# Designing a minibinder for a bacterial DNA-binding protein

The target is a bacterial DNA-binding protein, or possibly one domain of it.

Target sequence: MHLIDANVLITAKNQYYPIDRIPEFWSWLAHMGTVGAVKMPLEILEEITGGTDDLAEWLSDDDTYDALFLNEEVDAVHVQAVINQYAPDLNDAELIKVGRDPFLIAYALADPVHRCLVTVEASKPTCQRANRRIPDVCNDVGVQWCNSFQMLATLNFSTNWRASLGA

Starting binder: MSMLEYTQQLYRGQNPVDFYKVLIIINKLNELLKAKGMEVELKDGSIAFYKDGELISKGEVDPSTLKKLYEDLKEAYEKLKKQ

This is the structural model for those sequences.
Amino acid sequence: MHLIDANVLITAKNQYYPIDRIPEFWSWLAHMGTVGAVKMPLEILEEITGGTDDLAEWLSDDDTYDALFLNEEVDAVHVQAVINQYAPDLNDAELIKVGRDPFLIAYALADPVHRCLVTVEASKPTCQRANRRIPDVCNDVGVQWCNSFQMLATLNFSTNWRASLGA
Amino acid sequence: MSMLEYTQQLYRGQNPVDFYKVLIIINKLNELLKAKGMEVELKDGSIAFYKDGELISKGEVDPSTLKKLYEDLKEAYEKLKKQ
């Protein structure tokens, strides 16, 4: 199961797969959600569905939302473990900067053998405190991670994916 | 209230700073409580207190009172730290 960050979808829409030009990617992603291969937790979904753009409209569609929704409550013990990897004493400004990343990582930590976190961030081990990158925090807590292109390769995306159904 | 609805209330379109602050102070408190065989845990919208692995007390955490909870836990931490 791949757990995707909001920036994975935002980057996909803005840079690679505009919804109106490459709808095959978006319908494929919803299908991957339906079969359980790709999921988004509530805390991450809300970052997108609160908007007014075409991505927010796509994800707010009831069938799309239900396909991608990870119907699971976050474990506060895992959130706490993840926050501790940033620093033991983060201040309010640092906590704002960290955002919802600790929740995404905590959902992956709940089942680290079967879950892989998908991120657009690159590893940079020299970053400290709230500046730490998702890959580096994942490595510290034992969470698998990959970029969006690695996810697409693993899940065998093509614009012809519908022709492969039933094979 | 379902636990997913509880989590939604924690955010309400905002950064979860108060929730993180509660988790941070709980971690600091537990560093001191460990020597006494005690532990505090926030799980499933409830705060639970343990002694020697036995549940002593448990209470629901209202998302609207997280700032108050933080201040109470911080006060307990500072008192225990001075011992």

All structures and binding effects here are computed rather than measured, and may be mistaken.

## The binder's second helix and loops

Step 1. Binder Asn15 hydrogen-bonds to the backbone of target Ile96, while Val17, Tyr20 and Ile24 cover a hydrophobic target patch around Leu95. What happens with lysine in place of Asn15, tyrosine in place of Val17, tryptophan in place of Tyr20 and valine in place of Ile24?

Result: The variant is a far poorer predicted binder, so the starting sequence remains the working design. No reliable binding arrangement emerges. Larger rings may crowd the patch, but no single mutation can be blamed.

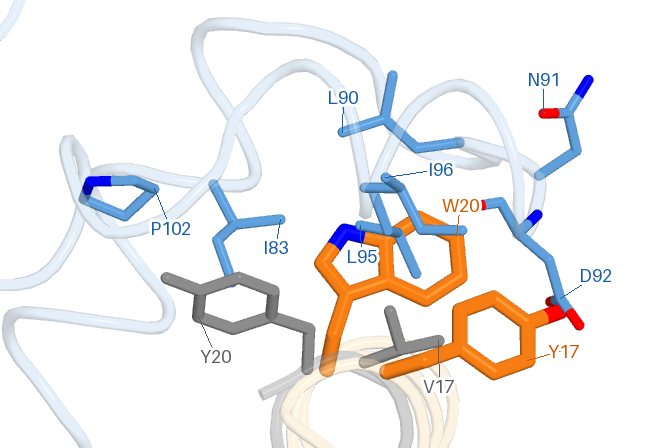
Tryptophan in place of Tyr20 and tyrosine in place of Val17, overlaid on the earlier pose, with old side chains gray, new ones orange and target residues, including Ile83, Leu95 and Ile96, blue. Throughout, dashed lines are the polar contacts of just the one model drawn; the text goes by what most predictions agree on, which may be fewer bonds.

Step 2. Binder Tyr20 lies against target Val79, Ile83, Leu95, Pro102 and Phe103 and hydrogen-bonds to the Gly99 backbone. Binder Gln14 makes a backbone hydrogen bond to target Arg100. How does the design fare with asparagine in place of both Gln14 and Tyr20?

Result: It underperforms badly in silico and is set aside. The binder cannot be placed with confidence, perhaps because asparagine is too small and polar for the site Tyr20 fills.

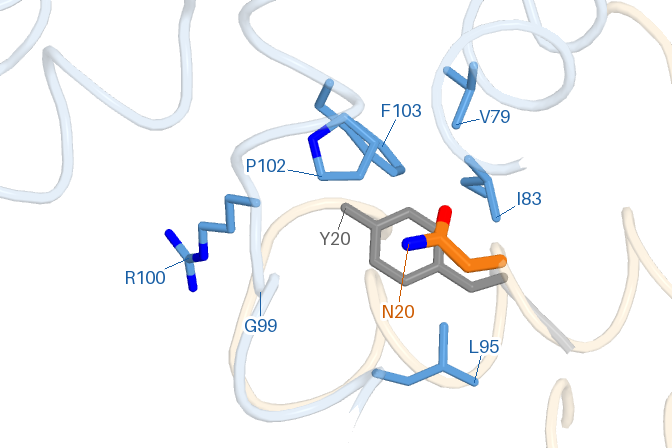
Asparagine in place of Tyr20, with target Val79, Ile83, Leu95 and Phe103.

Step 3. Further along the helix from Tyr20, binder Asn27 hydrogen-bonds to target Asn84. What follows from isoleucine in place of Tyr20 and glutamate in place of Asn27?

Result: The pair is predicted to diminish binding sharply and is dropped. No dependable complex is modelled. Isoleucine is hydrophobic but lacks tyrosine's reach and hydroxyl, which may matter, though the glutamate could also be responsible.

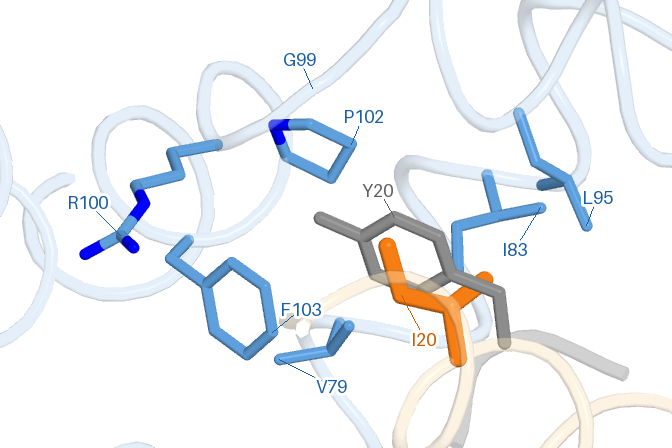
Isoleucine in place of Tyr20, with target Leu95, Gly99, Pro102 and Phe103.

Step 4. Binder Asp62 sits in a loop, without lasting target contact. What is the effect of glycine in place of Asp62?

Result: Predicted binding is essentially unchanged, and the working design keeps aspartate. Glycine makes no lasting contact either, so the lost charge probably matters little to the interface.

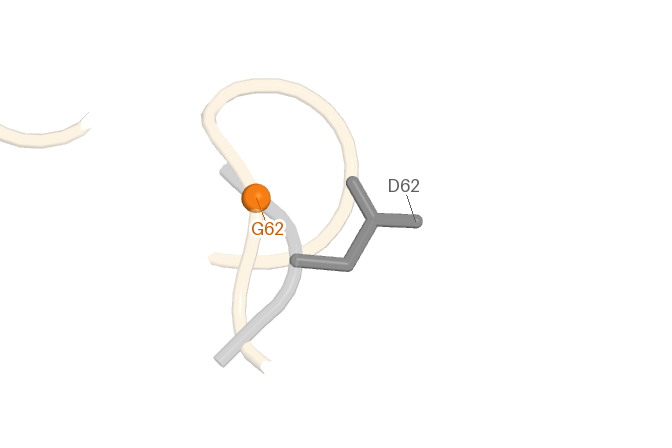
Glycine in place of Asp62, with no target residue close enough to draw.

Step 5. Binder Tyr11, in the first helix, rests on target Glu43 and Phe103, and loop residue Gln14 has its backbone bond to target Arg100. What about phenylalanine in place of Tyr11 and methionine in place of Gln14?

Result: This is a much poorer predicted binder, and neither mutation is kept. Its position on the target is uncertain. Both mutations remove polar groups near charged target residues, a possible cost that cannot be assigned to either alone.

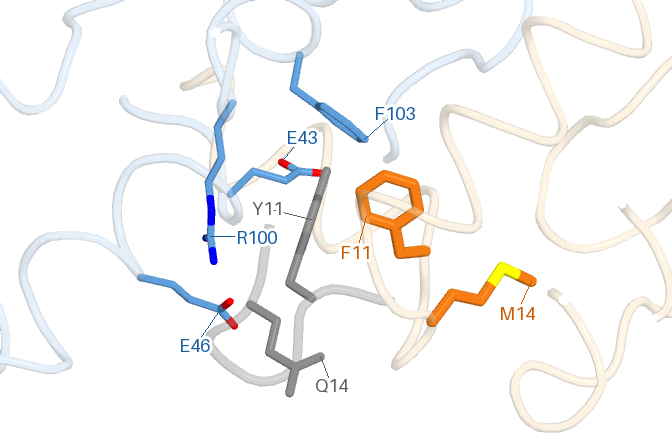
Phenylalanine in place of Tyr11 and methionine in place of Gln14, overlaid beside target Glu43, Arg100 and Phe103.

Step 6. Binder Gln14 and Asn15 bond to target Arg100 and Ile96, respectively. Binder Pro16 meets target Phe103, and Lys28 grazes target Pro88 and Asp89. What comes of tyrosine in place of Gln14, tryptophan in place of Asn15, aspartate in place of Pro16 and leucine in place of Lys28?

Result: The variant greatly underperforms in silico and is discarded. Without a trustworthy pose, the cause is unclear, although a charge beside Phe103 or the loss of Asn15's hydrogen bond could contribute.

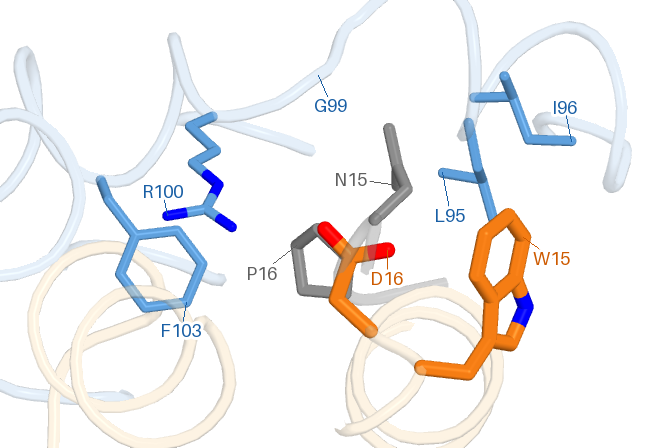
Tryptophan in place of Asn15 and aspartate in place of Pro16, overlaid beside target Ile96, Arg100 and Phe103.

Step 7. Binder Pro16 still meets target Phe103, and Lys28 still brushes the target's Pro88 loop. What happens with tyrosine in place of Pro16 and histidine in place of Lys28?

Result: The mutations are predicted to boost binding, and both enter the working design. The binder shifts, with Tyr16 lying against target Gly99, Arg100 and Phe103, and His28 hydrogen-bonding to the backbone of target Pro88. Either the broader packing or the new bond could account for the gain.

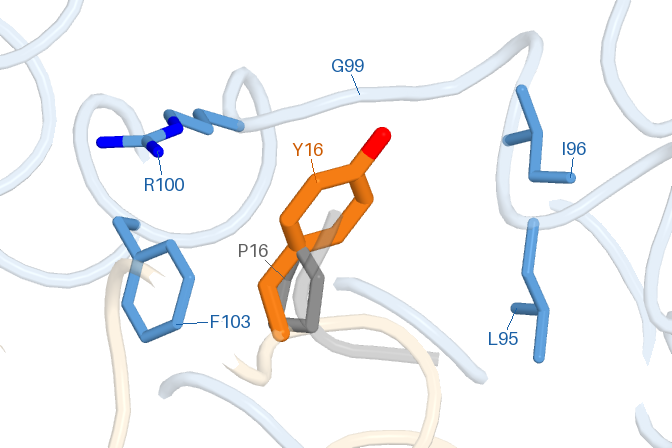
Tyrosine in place of Pro16, with target Gly99, Arg100 and Phe103.

## The margins of the interface

Step 8. Binder Leu10, in the first helix, has no consistent target contact at this stage. How does isoleucine in place of Leu10 compare?

Result: It gives a poorer predicted binder, so leucine stays. The pose moves, but isoleucine also lacks consistent contacts, leaving the loss unexplained. Its branching near the backbone may suit the helix less well.

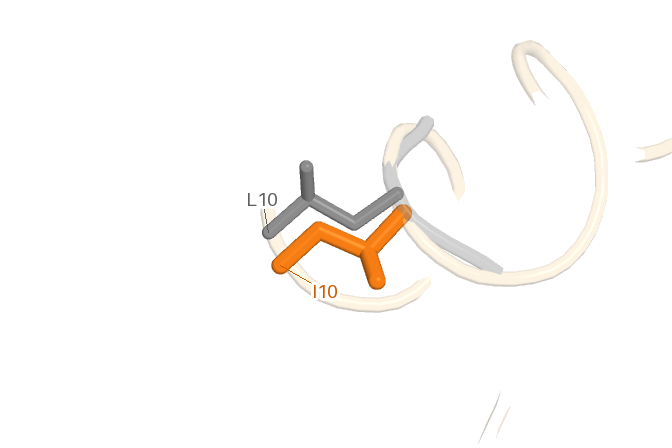
Isoleucine in place of Leu10, with no target residue in drawing range.

Step 9. Binder Glu5 has no stable target partner, and Asn27 now only skims target Gln80 and Asn84. What does arginine in place of both Glu5 and Asn27 do?

Result: It is predicted to diminish binding greatly, and the working design stands. No credible pose is found, and the faint earlier contacts do not explain so large a loss.

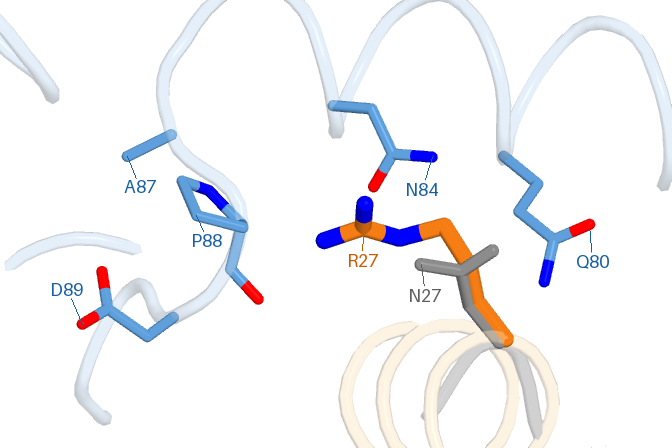
Arginine in place of Asn27, overlaid beside target Gln80, Asn84 and Pro88.

Step 10. Binder Gly13 just reaches target Arg100, while the binder's loop residue Asp44 and strand residues Glu54 and Ser57 lack lasting contacts. What follows from arginine in place of Gly13, asparagine in place of Asp44, lysine in place of Glu54 and alanine in place of Ser57?

Result: The variant outperforms the working design in silico and replaces it. The binder repositions, yet of the four only Asn44 touches the target, lightly, at Glu73. Contacts explain little here, though a more positive binder may suit this acidic target.

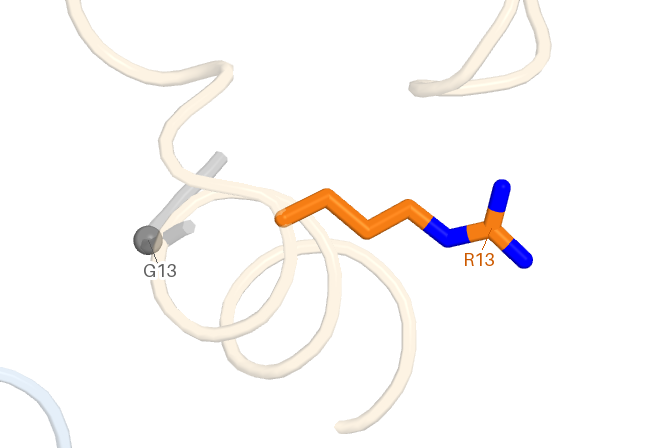
Arginine in place of Gly13, with the old binder overlaid on the new pose and no target residue nearby.

## The binder's first helix at target Glu43

Step 11. Binder Tyr11 now contacts target Glu43, Arg100 and Phe103. What is the effect of tryptophan in place of Tyr11?

Result: This single mutation makes a better predicted binder and is carried forward. Trp11 keeps those partners and adds target Gly99, suggesting that its larger ring fills the site more fully. Binder Met3, Thr7 and Leu10 gain contacts with target Leu42, Glu46 and Phe103, respectively, while binder Gln8 leaves target Leu42 and binder Ile24 leaves target Leu95.

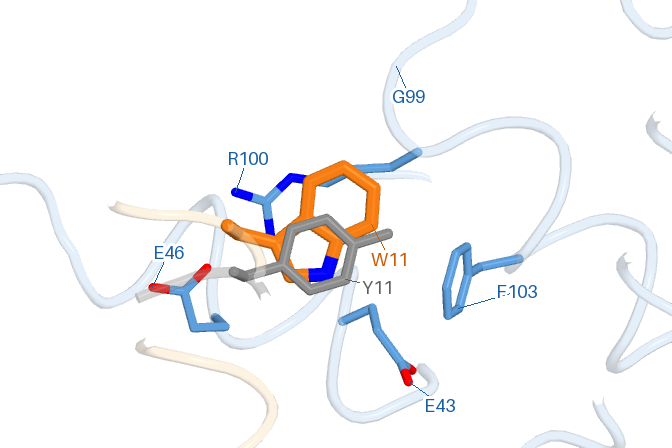
Tryptophan in place of Tyr11, with target Glu43, Gly99, Arg100 and Phe103.

Step 12. Binder Thr7 sits against target Leu42, Glu43 and Glu46. How does isoleucine in place of Thr7 fare?

Result: It underperforms in silico, and threonine is retained. Ile7 keeps target Leu42 and Glu43 but loses Glu46. A small, polar side chain probably fits better beside these glutamates.

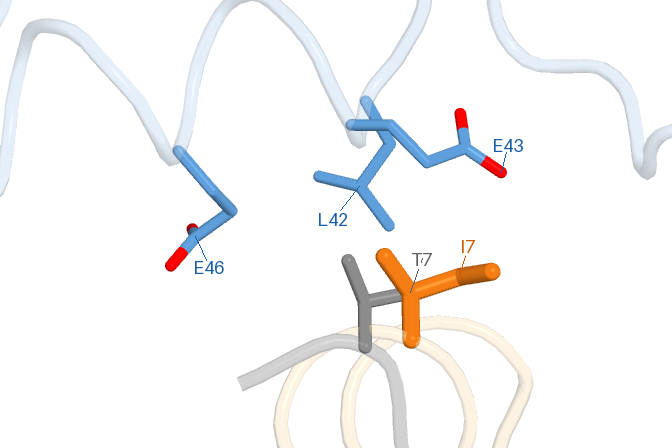
Isoleucine in place of Thr7, with target Leu42, Glu43 and Glu46.

Step 13. Binder Trp11 spans target Glu43, Gly99, Arg100 and Phe103, whereas binder Lys54 has no regular partner. What happens with tyrosine in place of Trp11 and glutamate in place of Lys54?

Result: These reversions are predicted to diminish binding and are not adopted. Binder Tyr11, Met3 and Thr7 lose target Gly99, Leu42 and Glu46, respectively, and binder Tyr16 loses a hydrogen bond to the target's Ile96 backbone. Binder Gln8 and Ile24 regain their earlier contacts. This largely mirrors step 11, pointing to position 11, although the charge at 54 may contribute.

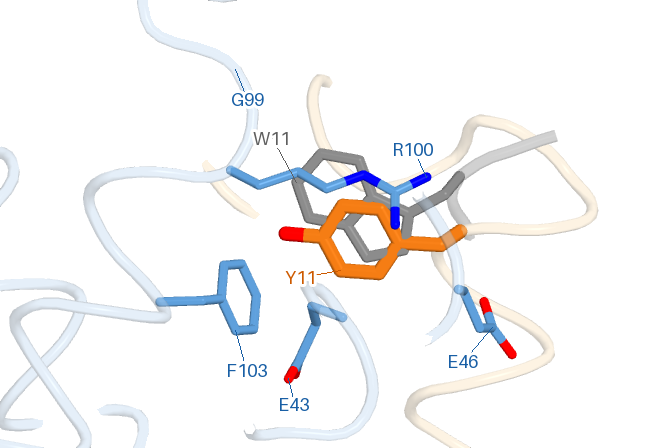
Tyrosine in place of Trp11, with target Glu43, Gly99, Arg100 and Phe103.

## Both helices and the first strand

Step 14. Binder Thr7 contacts target Leu42, Glu43 and Glu46, and binder Leu23 lies on target Val79 and Gln80. The binder's own Leu42 grazes target Ala76, and its Asn44 hydrogen-bonds to target Glu73. What comes of tyrosine in place of Thr7, histidine in place of Leu23, phenylalanine in place of Leu42 and threonine in place of Asn44?

Result: A far poorer predicted binder emerges, leaving the working design unchanged. It has no reliable placement. Crowding at position 7 or polarity at 23 is a plausible cause, but neither is isolated.

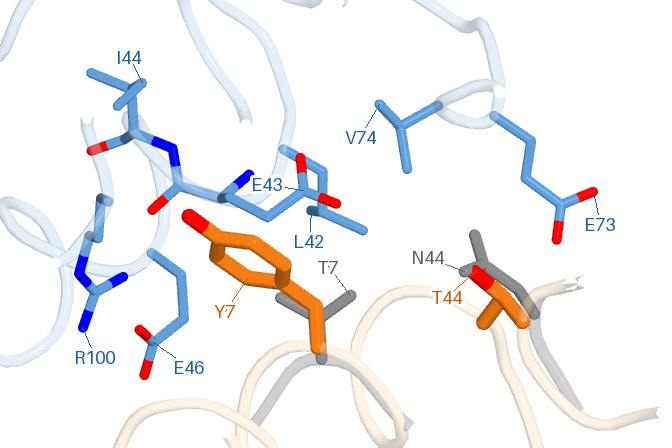
Tyrosine in place of Thr7 and threonine in place of Asn44, overlaid beside target Leu42, Glu43, Glu46 and Glu73.

Step 15. Binder Met3 touches target Leu42 and Glu73. Binder Lys21 lies along target Leu95 and forms a salt bridge with Asp92. What about tryptophan in place of Met3 and asparagine in place of Lys21?

Result: Together they are predicted to boost binding, and both are kept. Trp3 adds target Phe69 and Glu72 to methionine's partners, and Asn21 hydrogen-bonds to target Asp92. Binder Gln8 gains a hydrogen bond to target Glu46, and binder Leu4 and Ile24 pick up target Leu42 and Leu95. Binder Thr7 and Tyr16 let go of target Glu46 and Ile96. Tryptophan's wider coverage may help, but the two mutations cannot be separated.

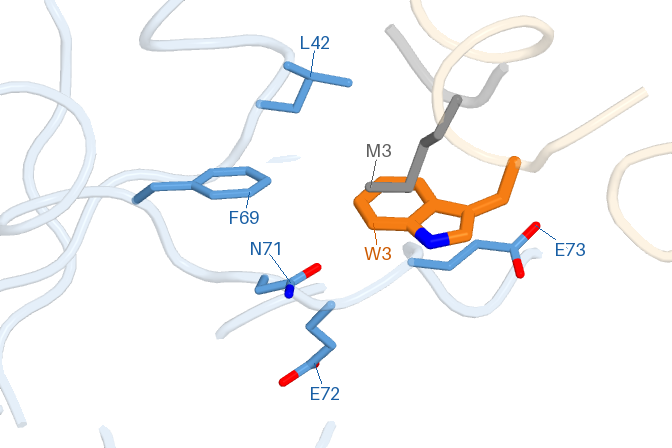
Tryptophan in place of Met3, with target Leu42, Phe69, Glu72 and Glu73.

Step 16. Binder Leu10 now rests on target Phe103, and binder Leu42 lightly touches target Ala76. What follows from alanine in place of Leu10 and lysine in place of Leu42?

Result: The pair underperforms by a wide margin in silico and is rejected. Neither new residue holds a target contact, and the binder moves. Its Trp3, Leu4 and Gln8 lose target Glu73, Leu42 and Glu46, respectively, though Gln8 finds the target's Val74 backbone and Tyr16 meets target Gly99 and Arg100. One or both leucines probably help seat the binder.

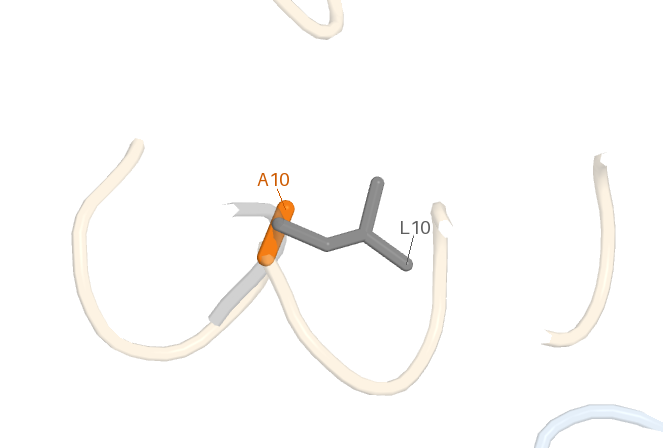
Alanine in place of Leu10, with the old binder overlaid on the new pose and no target residue nearby.

## The whole interface

The best design comes from step 15 and carries the mutations of steps 7, 10, 11 and 15. It is a far better predicted binder than the start, with a confidently modelled interface.

Final binder: MSWLEYTQQLWRRQNYVDFYNVLIIINHLNELLKAKGMEVELKNGSIAFYKDGKLIAKGEVDPSTLKKLYEDLKEAYEKLKKQ

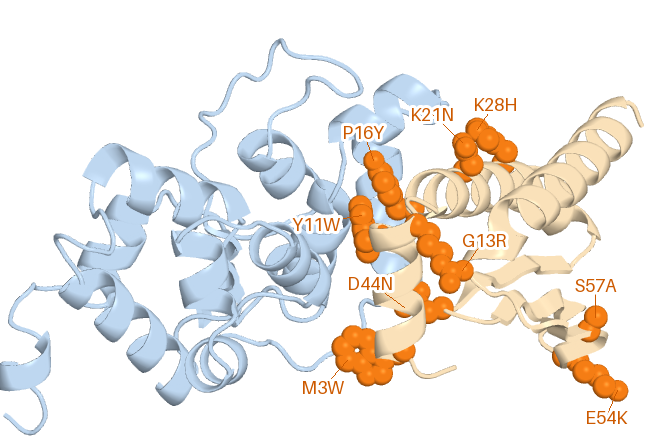
The final complex, with the target pale blue, the binder pale orange and side chains that differ from the start as orange spheres.

The predictions favor two helices that bring aromatic and aliphatic side chains onto the target around Phe103, Leu95 and Leu42. On the binder's first helix, the clearest preferences are tryptophan over tyrosine at 11, threonine over isoleucine at 7, and leucine over isoleucine at 10. Binder Trp3 covers the target's Leu42 and Phe69, while polar Gln8 and positive Arg12 engage target Glu46.

On the second helix, they favor keeping Tyr20, whose ring fills a hydrophobic site while it bonds to the target's Gly99 backbone, with nonpolar binder residues at 17, 19, 23 and 24 around it. Binder Asn21 and His28 supply hydrogen bonds to target Asp92 and Pro88. Support for Trp3, Tyr16, Asn21 and His28 comes only from paired mutations, and Tyr16 is not among the final steady contacts.

The predictions argue against replacing Tyr20, trading the binder's leucines for small or polar residues, or putting a charge at 27. Every variant that does so is a far poorer predicted binder, although each also carries other mutations.